# Side-chain changes in a minibinder against a Lachnospiraceae HEAT repeat protein

A binder at this site had to cover aromatic and aliphatic side chains while also accommodating the charged groups scattered among them. The target was a HEAT repeat-containing protein from unclassified Lachnospiraceae, possibly a single domain of it, and the binder was a helical protein of 89 residues. Every structure and every statement about binding here came from computation rather than experiment.

Target sequence: MNLIEEYIQNIKNMKLSIDDFADKRKVNYSNKLADRNRKIVKQIEKGSNHIKFEYVSLLDSNDEDVRGWVAHHILELMNCDKSIRLKALDIIKDEANNHSDNVYRLGSSMWLKQYYQKHPDDMN

Starting binder: MSDFDDLEDFSEDDLKEVKKLIKSLFKEAKKAKKKLRKDGKISKKDEKEIAKIIFNIIKSKFRRFSSYASEGLQKVVWYYINELIEELR

Folding the sequences together gives this model.
Amino acid sequence: MNLIEEYIQNIKNMKLSIDDFADKRKVNYSNKLADRNRKIVKQIEKGSNHIKFEYVSLLDSNDEDVRGWVAHHILELMNCDKSIRLKALDIIKDEANNHSDNVYRLGSSMWLKQYYQKHPDDMN
Amino acid sequence: MSDFDDLEDFSEDDLKEVKKLIKSLFKEAKKAKKKLRKDGKISKKDEKEIAKIIFNIIKSKFRRFSSYASEGLQKVVWYYINELIEELR
């Protein structure tokens, strides 16, 4: 299973494994998958242009969770062109304004404020 | 570097919204626990369990927003949870 296939499978497994937040083992497993995915993205950033383009194309995924994770990881862990960064930011703005889960809405909103403090040129 | 590790990166308004979120989650968890109890009351053990559940929800869901991964924000979340528990006493 290649890095991008593993990344997507980990997102799916994180969602499937967290059905009870009182279950510490399931929460810990989900958090380990998230940590692994950050390592995967760092490896992709060091990889060929082909794998990087394939990863960036996940911004167009039909899966809302994949789009959201990819958008955040592109902006935090990769050095992409402004057009790609703006596309990722549009996804996160949609999360902040329209996500059904109030934890994700607040998290995305706070993340955006901090991002623009550090990267004011991306507001345009 | 970790541009999001420092508590100083969060506005007072953002921290107020985090506190409001925690309060809302706590009220819902407390209400659910009361329905499961014979006398309709919440024990001290129940409050600690609710605190851990809320912390886990926020920690897990904030994982993709690197700001929650910061030690500072996690301390603030835990502080607000414990503050709410003390208010119940």
């Amino acid at each position: 299973m290649n890095l991008i296939e593993e990344y997507i499978q980990n997102i799916k497994n994180m969602k499937l494994s967290i059905d009870d937040f009182a279950d510490k083992r399931k929460v810990n497993y989900s958090n380990k998958l998230a940590d692994r995915n950050r390592k995967i993205v760092k490896q992709i950033e060091k990889g060929s242009n082909h794998i990087k383009f394939e990863y960036v194309s996940l911004l167009d995924s039909n899966d809302e969770d994949v789009r959201g994770w990819v958008a955040h990881h592109i902006l935090e862990l990769m050095n992409c062109d402004k057009s790609i960064r703006l596309k990722a930011l549009d996804i996160i703005k949609d999360e902040a304004n329209n996500h059904s889960d109030n934890v994700y809405r607040l998290g995305s909103s706070m993340w955006l404020k901090q991002y623009y403090q550090k990267h004011p040129d991306d507001m345009n | 570097m970790s541009d999001f590790d420092d508590l100083e990166d969060f506005s007072e308004d953002d921290l107020k919204e985090v506190k409001k979120l925690i309060k809302s989650l706590f009220k819902e968890a407390k209400k659910a626990k009361k329905k499961l109890r014979k006398d309709g009351k919440i024990s001290k053990k129940d409050e600690k369990e609710i605190a851990k559940i809320i912390f886990n929800i926020i920690k897990s869901k904030f994982r993709r927003f690197s700001s929650y991964a910061s030690e500072g924000l996690q301390k603030v979340v835990w502080y607000y949870i414990n503050e709410l528990i003390e208010e119940l006493r």

The binder's first helix lay against target Leu106 and Met110. Its second helix and the following loop ran from target Phe21 to Trp69, His72 and Trp111. Each mutant was built on, and compared with, the best design up to that point, called the baseline. Mutations always refer to the binder.

## R63G

R63G was predicted to bind worse than the starting design. Binder Arg63 had formed a salt bridge with target Asp35 and rested against Ala34 and Trp69, whereas glycine only grazed the target. The lost charge pair probably mattered, and glycine also tends to destabilize helices. The mutation was dropped.

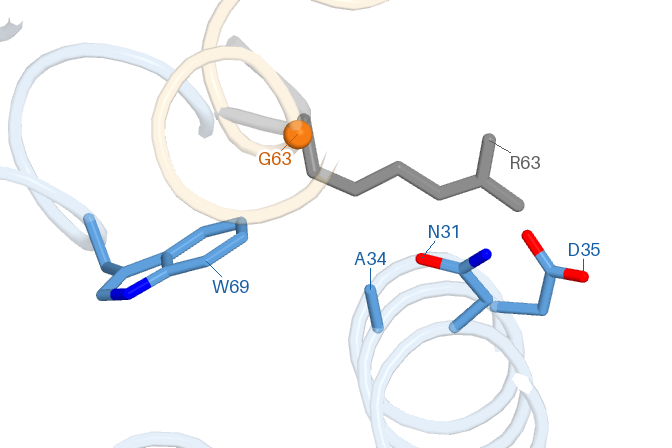
R63G near target Asn31, Ala34, Asp35 and Trp69, with the old side chain gray, the new one orange and target residues blue. Dashes in these pictures mark polar contacts in a single prediction; the text goes by what most predictions agree on, which may be fewer bonds.

## F4S/K61G/R63V/R64K

F4S/K61G/R63V/R64K scored far below the baseline and was discarded. No reliable binding arrangement emerged, so new contacts could not be read. The mutations removed the binder's positive partners for target Asp101 and Asp35 together, a plausible cause, although no single change could be blamed.

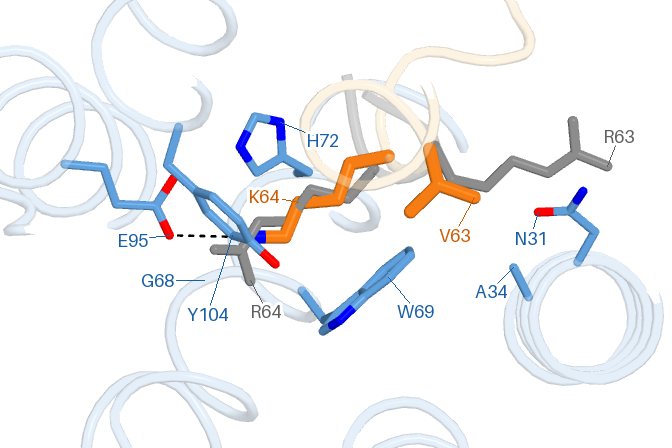
R64K and R63V beside target Asn31, Ala34, Trp69, His72 and Glu95.

## F4E/V18R/E49K/L73F

By the model, F4E/V18R/E49K/L73F was much less likely to bind. Binder Arg18 and Phe73 still touched target Met110, but binder positions 4, 9 and 10 lost their contacts with target Gln114. Crowding the nonpolar methionine with a charge and a larger ring may have disturbed this edge. The set was not kept.

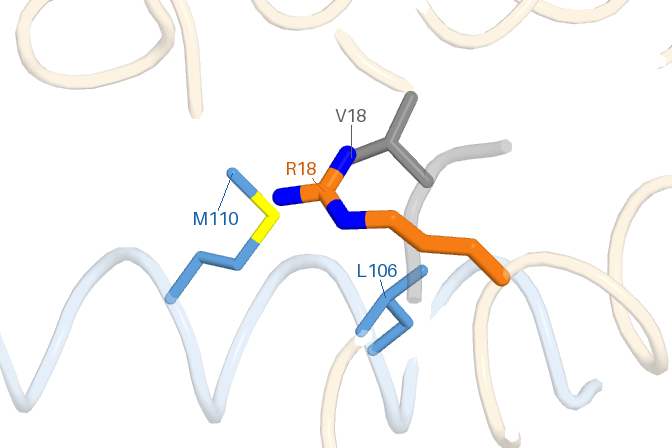
V18R next to target Leu106 and Met110.

## F4K/I57E/R63K/F65L

F4K/I57E/R63K/F65L scored about level with the baseline, which stayed in place. Binder Lys63 preserved the salt bridge to target Asp35, and binder Glu57 still lay against target Phe21. Binder Leu65 lacked the phenylalanine's contacts with target Tyr104 and Ser108, while binder Lys4 had no stable partner. The even result could have concealed opposing effects.

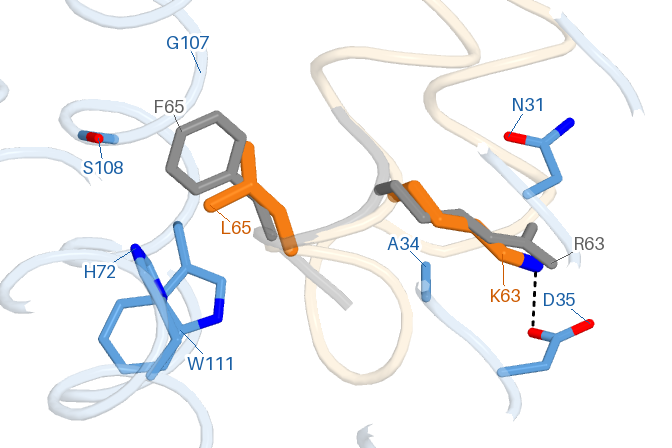
F65L and R63K with target Asp35, His72, Gly107, Ser108 and Trp111.

## D9Y

D9Y was predicted to bind about as well as the baseline and was not adopted. Like the aspartate, the tyrosine leaned on target Gln114. Contacts appeared elsewhere, including binder Tyr68 against target Tyr115 and Lys118, but binder Lys61 left target Phe21. This loop position seemed to tolerate a ring without benefiting from it.

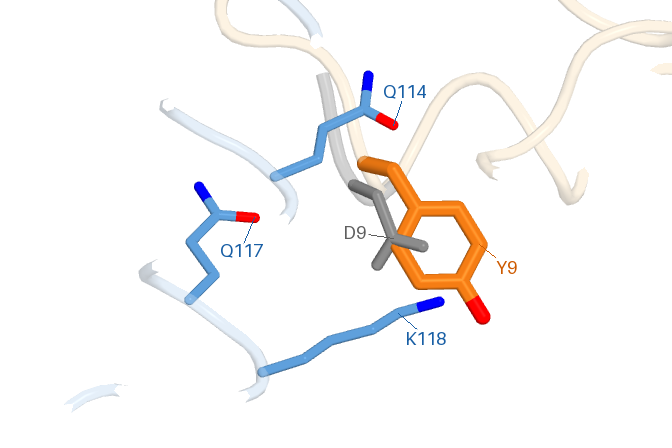
D9Y near target Gln114, Gln117 and Lys118.

## N56E/I57V/K61L/F65L

N56E/I57V/K61L/F65L was expected to hurt greatly and was set aside. The model found no dependable placement for the binder. The mutations replaced the asparagine that had hydrogen-bonded to the backbone of target Phe21, the lysine paired with target Asp101, and the ring beside target Trp111. Their separate costs could not be resolved.

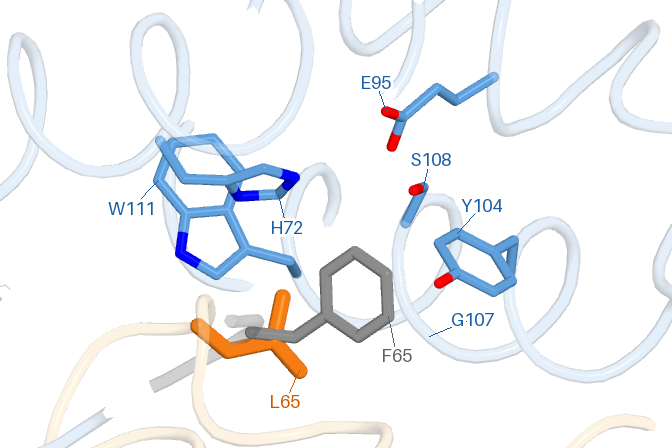
F65L among target His72, Tyr104, Gly107, Ser108 and Trp111.

## F65Y

F65Y left the predicted binding essentially unchanged. Tyrosine kept the ring's contacts with target His72, Tyr104, Gly107, Ser108 and Trp111, and added hydrogen bonds to Ser108 and the Tyr104 backbone. Those bonds may only have repaid the cost of taking a hydroxyl out of water. The baseline retained phenylalanine.

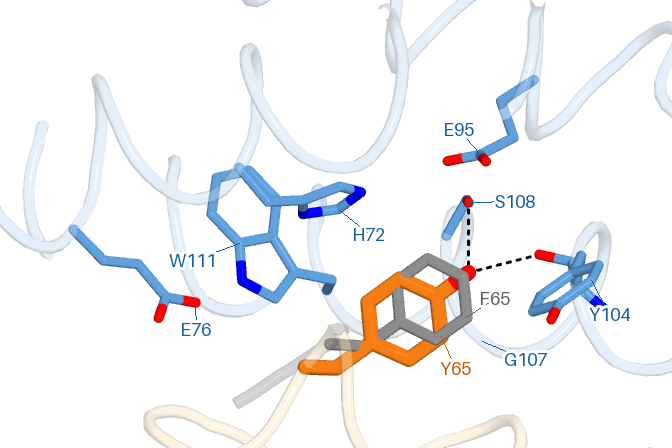
F65Y surrounded by target His72, Tyr104, Gly107, Ser108 and Trp111.

## D14Y

With D14Y, predicted binding became far worse. Tyrosine still touched target Met110 but could not replace the aspartate's salt bridge to target Lys113. Nearby binder residues also lost contact with target Gln114, and new hydrogen bonds from binder Ser67 did not compensate. The charge pair probably helped position the first helix, and aspartate stayed.

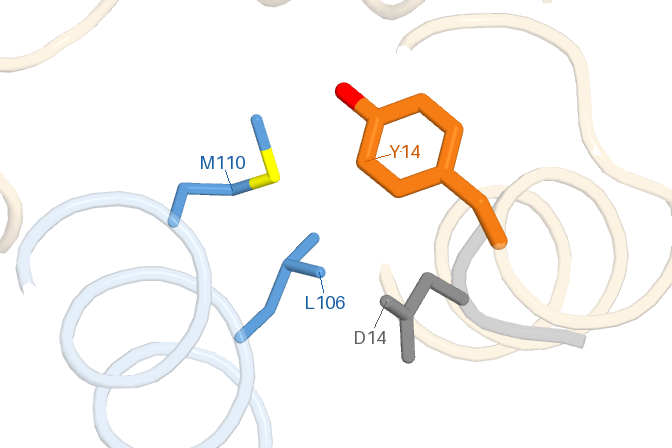
D14Y beside target Leu106 and Met110, with the old binder superimposed on the new pose.

## I57E

I57E was predicted to bind better and became the baseline. Glutamate lay against target Phe21 as isoleucine had, but brought a negative charge close to target Asp101, and binder Arg63 lost contact with target Ala34. These contacts did not explain the gain.

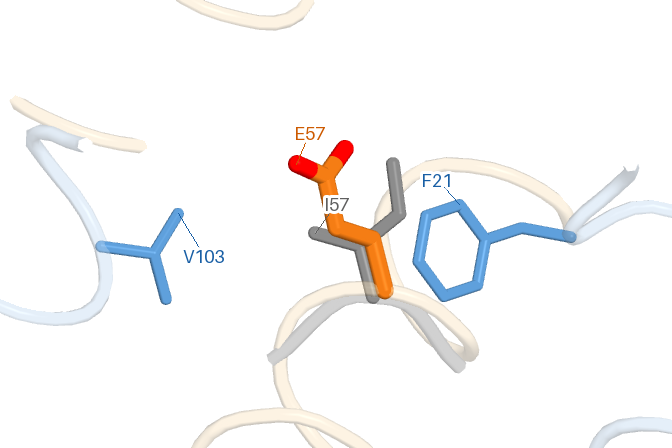
I57E near target Phe21 and Val103.

## E17G/L21F/R63K/R64H

E17G/L21F/R63K/R64H fell far below the new baseline in score, and no trustworthy complex was obtained. Binder Glu17 and Leu21 had covered target Leu106, while binder Arg64 had paired with target Asp65 and Glu95. A shorter, mostly neutral histidine was unlikely to keep those salt bridges, but the changes to the first helix could also have been responsible. None was carried forward.

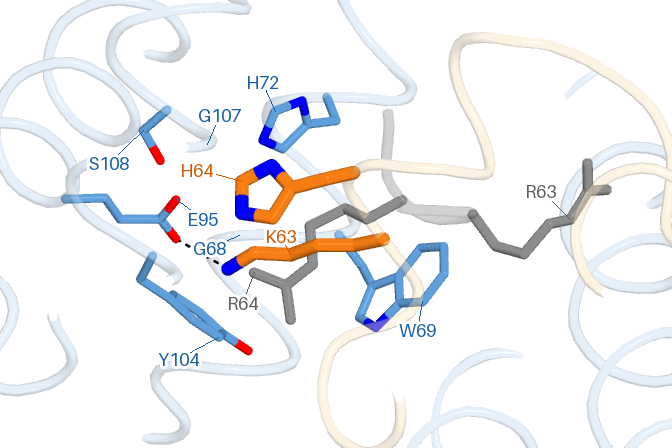
R64H and R63K with target Trp69, His72, Glu95 and Tyr104.

## A32E/S60V/R63K/R64K

A32E/S60V/R63K/R64K was more likely to bind, by the model, and all its mutations entered the baseline. Binder Ser60 had only brushed the target, whereas valine settled against target Ile18, Phe21 and Val27. The new lysines kept the salt bridges to target Asp35 and Glu95, though the one to Asp65 was lost. Binder Glu32 made no persistent contact. Better filling of the nonpolar patch was an attractive explanation, but S60V was never tested alone.

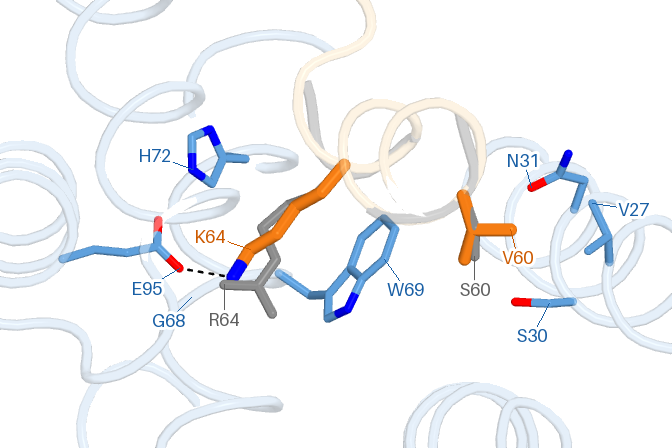
R64K and S60V with target Val27, Ser30, Trp69, His72 and Glu95.

## K61Y

K61Y was predicted to bind far worse and was rejected. No convincing pose remained. Binder Lys61 had laid its carbon chain along target Val103 and Tyr104 and paired its amine with Asp101. Tyrosine offered bulk without charge. The earlier mutants carrying glycine or leucine here had also lost their poses, consistent with a need for the positive group.

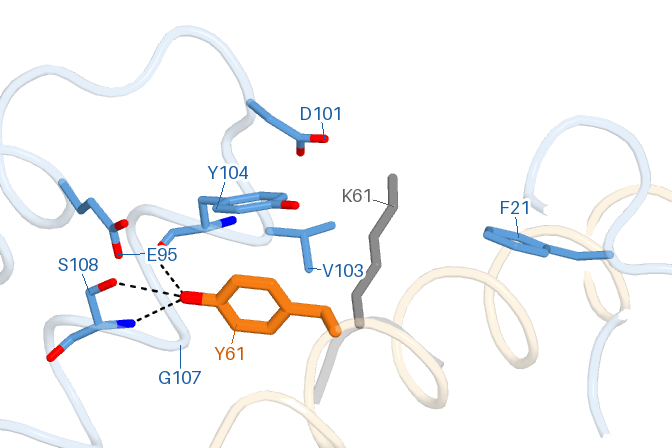
K61Y near target Phe21, Asp101, Val103 and Tyr104.

## K52R/N56D/E57A/F62V

K52R/N56D/E57A/F62V scored far below the baseline and was not retained. Binder Asp56 lost the hydrogen bond to the backbone of target Phe21, plausibly because aspartate lacks asparagine's amide donor. Binder Val62 scarcely reached target Val103, which the phenylalanine had covered along with Gly107. The binder shifted, and its first helix lost nonpolar contacts. Binder Ala57 still touched target Phe21, and binder Arg52 had no stable partner.

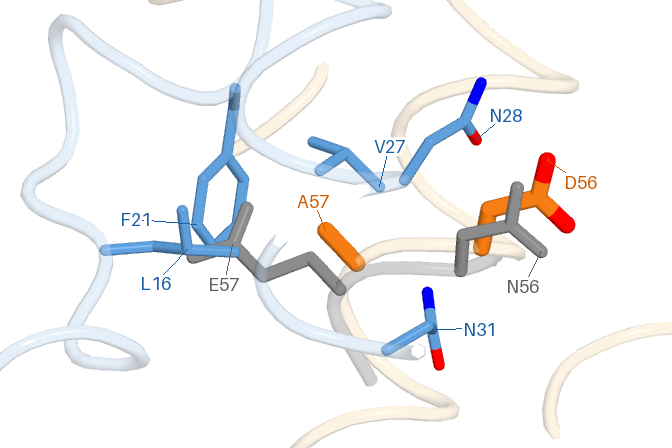
E57A and N56D near target Phe21, Val27 and Asn31, with the old binder superimposed on the new pose.

## F65L

On its own, F65L was expected to hurt binding. Leucine reached target Gly107 and Trp111 but gave up His72, Tyr104 and Ser108, and binder Ser66 lost its hydrogen bond to target Glu76. A flat ring apparently filled this space better, so phenylalanine stayed. In the earlier level-scoring mutant, I57E may have masked this cost.

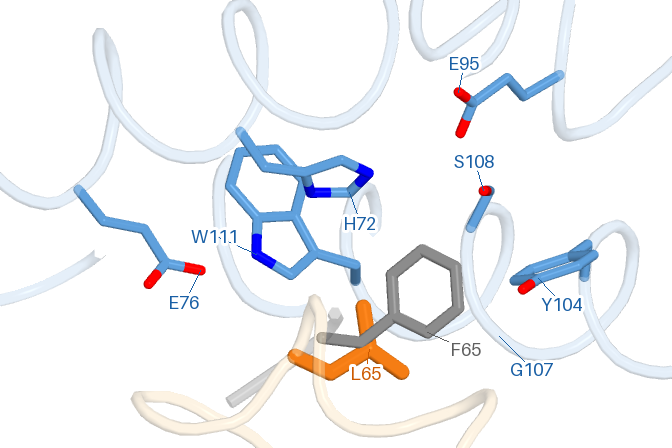
F65L among target His72, Glu76, Tyr104, Gly107, Ser108 and Trp111.

## E49D

E49D neither helped nor hurt appreciably in the prediction, and the baseline stood. Neither acid held a lasting contact with the target, so shortening the side chain probably had little to disturb.

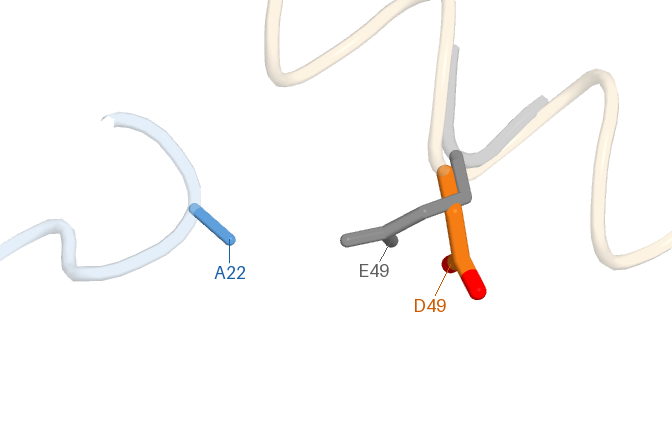
E49D and target Ala22.

## K52E/K64R/F65Q/Y68E

The model made K52E/K64R/F65Q/Y68E less likely to bind, and it was dropped. Binder Arg64 kept the salt bridge to target Glu95, and binder Glu52 stayed clear of the interface. Binder Gln65 hydrogen-bonded to target His72 and Arg38 but left Tyr104, Gly107 and Ser108. Binder Tyr68 had rested on target Met110, Trp111 and Gln114, contacts that glutamate abandoned. Losing both rings was the likeliest cause.

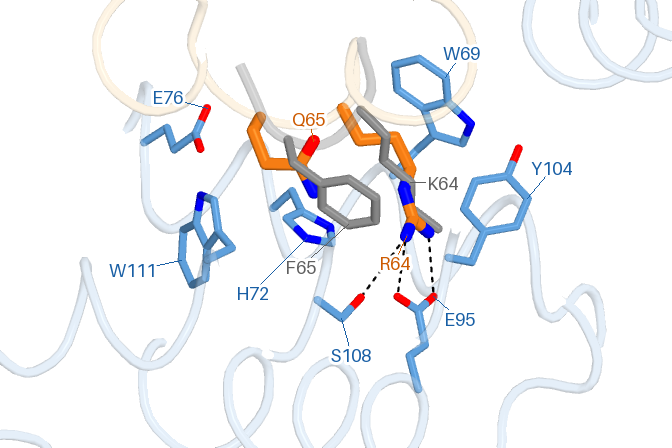
K64R and F65Q with target Trp69, His72, Glu95, Tyr104, Ser108 and Trp111.

## K52H

K52H scored on a par with the baseline and was not taken up. Histidine, like lysine, formed no consistent contact with the target, suggesting that this position contributed little directly.

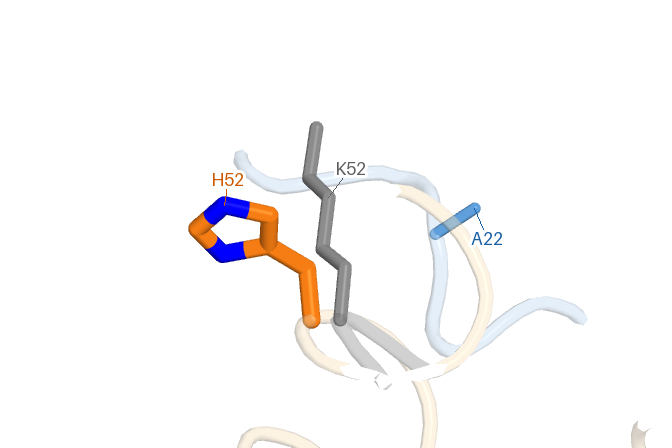
K52H and target Ala22.

## K64W

K64W was predicted to bind worse, so lysine remained. It had sat among target Gly68, Trp69, His72 and Tyr104 and paired with Glu95. Tryptophan instead lay against target Met110, Trp111 and Gln114, and the binder moved, breaking the hydrogen bond from its Asn56 to target Phe21. The original niche seemed to suit a slender cation better than a broad ring.

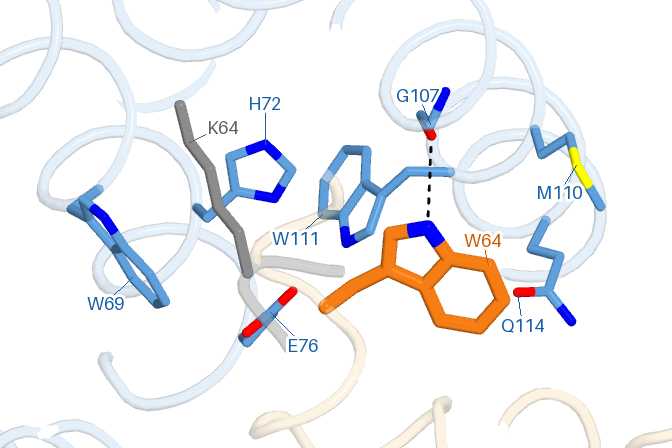
K64W with target Trp69, His72, Gly107, Met110, Trp111 and Gln114.

## The resulting design

The best design carried A32E/I57E/S60V/R63K/R64K. It was predicted to bind far better than the start, with a confidently modelled interface.

Final binder: MSDFDDLEDFSEDDLKEVKKLIKSLFKEAKKEKKKLRKDGKISKKDEKEIAKIIFNEIKVKFKKFSSYASEGLQKVVWYYINELIEELR

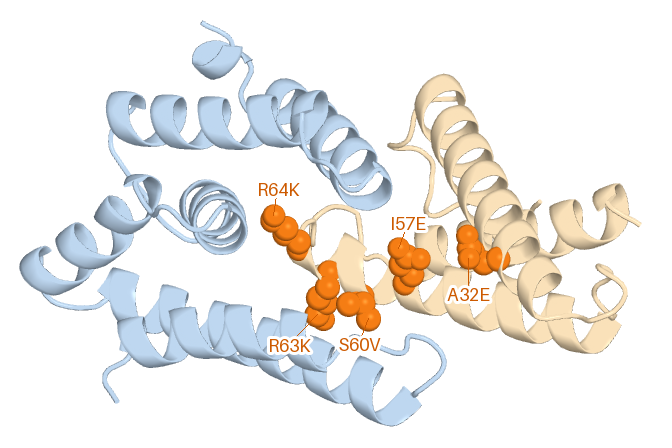
The final complex, with the target pale blue, the binder pale orange and side chains that differ from the start as orange spheres.

## What the predictions favored

The predictions favored a row of charge pairs: lysine at binder position 61 for target Asp101, lysine or arginine at 63 and 64 for target Asp35 and Glu95, and aspartate at 14 for target Lys113. Binder position 65 called for phenylalanine or tyrosine among target His72, Tyr104 and Trp111.

Around target Phe21, the best design used binder Val60 for packing and Asn56 for a backbone hydrogen bond, and glutamate was favored over isoleucine at 57 for unclear reasons. Binder Leu21, Phe62 and Tyr68 covered the stretch from target Val103 to Trp111, although their individual worth was not isolated.

The changes to avoid were neutral replacements at the salt bridges, especially aromatics at binder positions 14, 61 and 64, and loss of the ring at 65. Single mutations at binder positions 9, 49 and 52 made little predicted difference.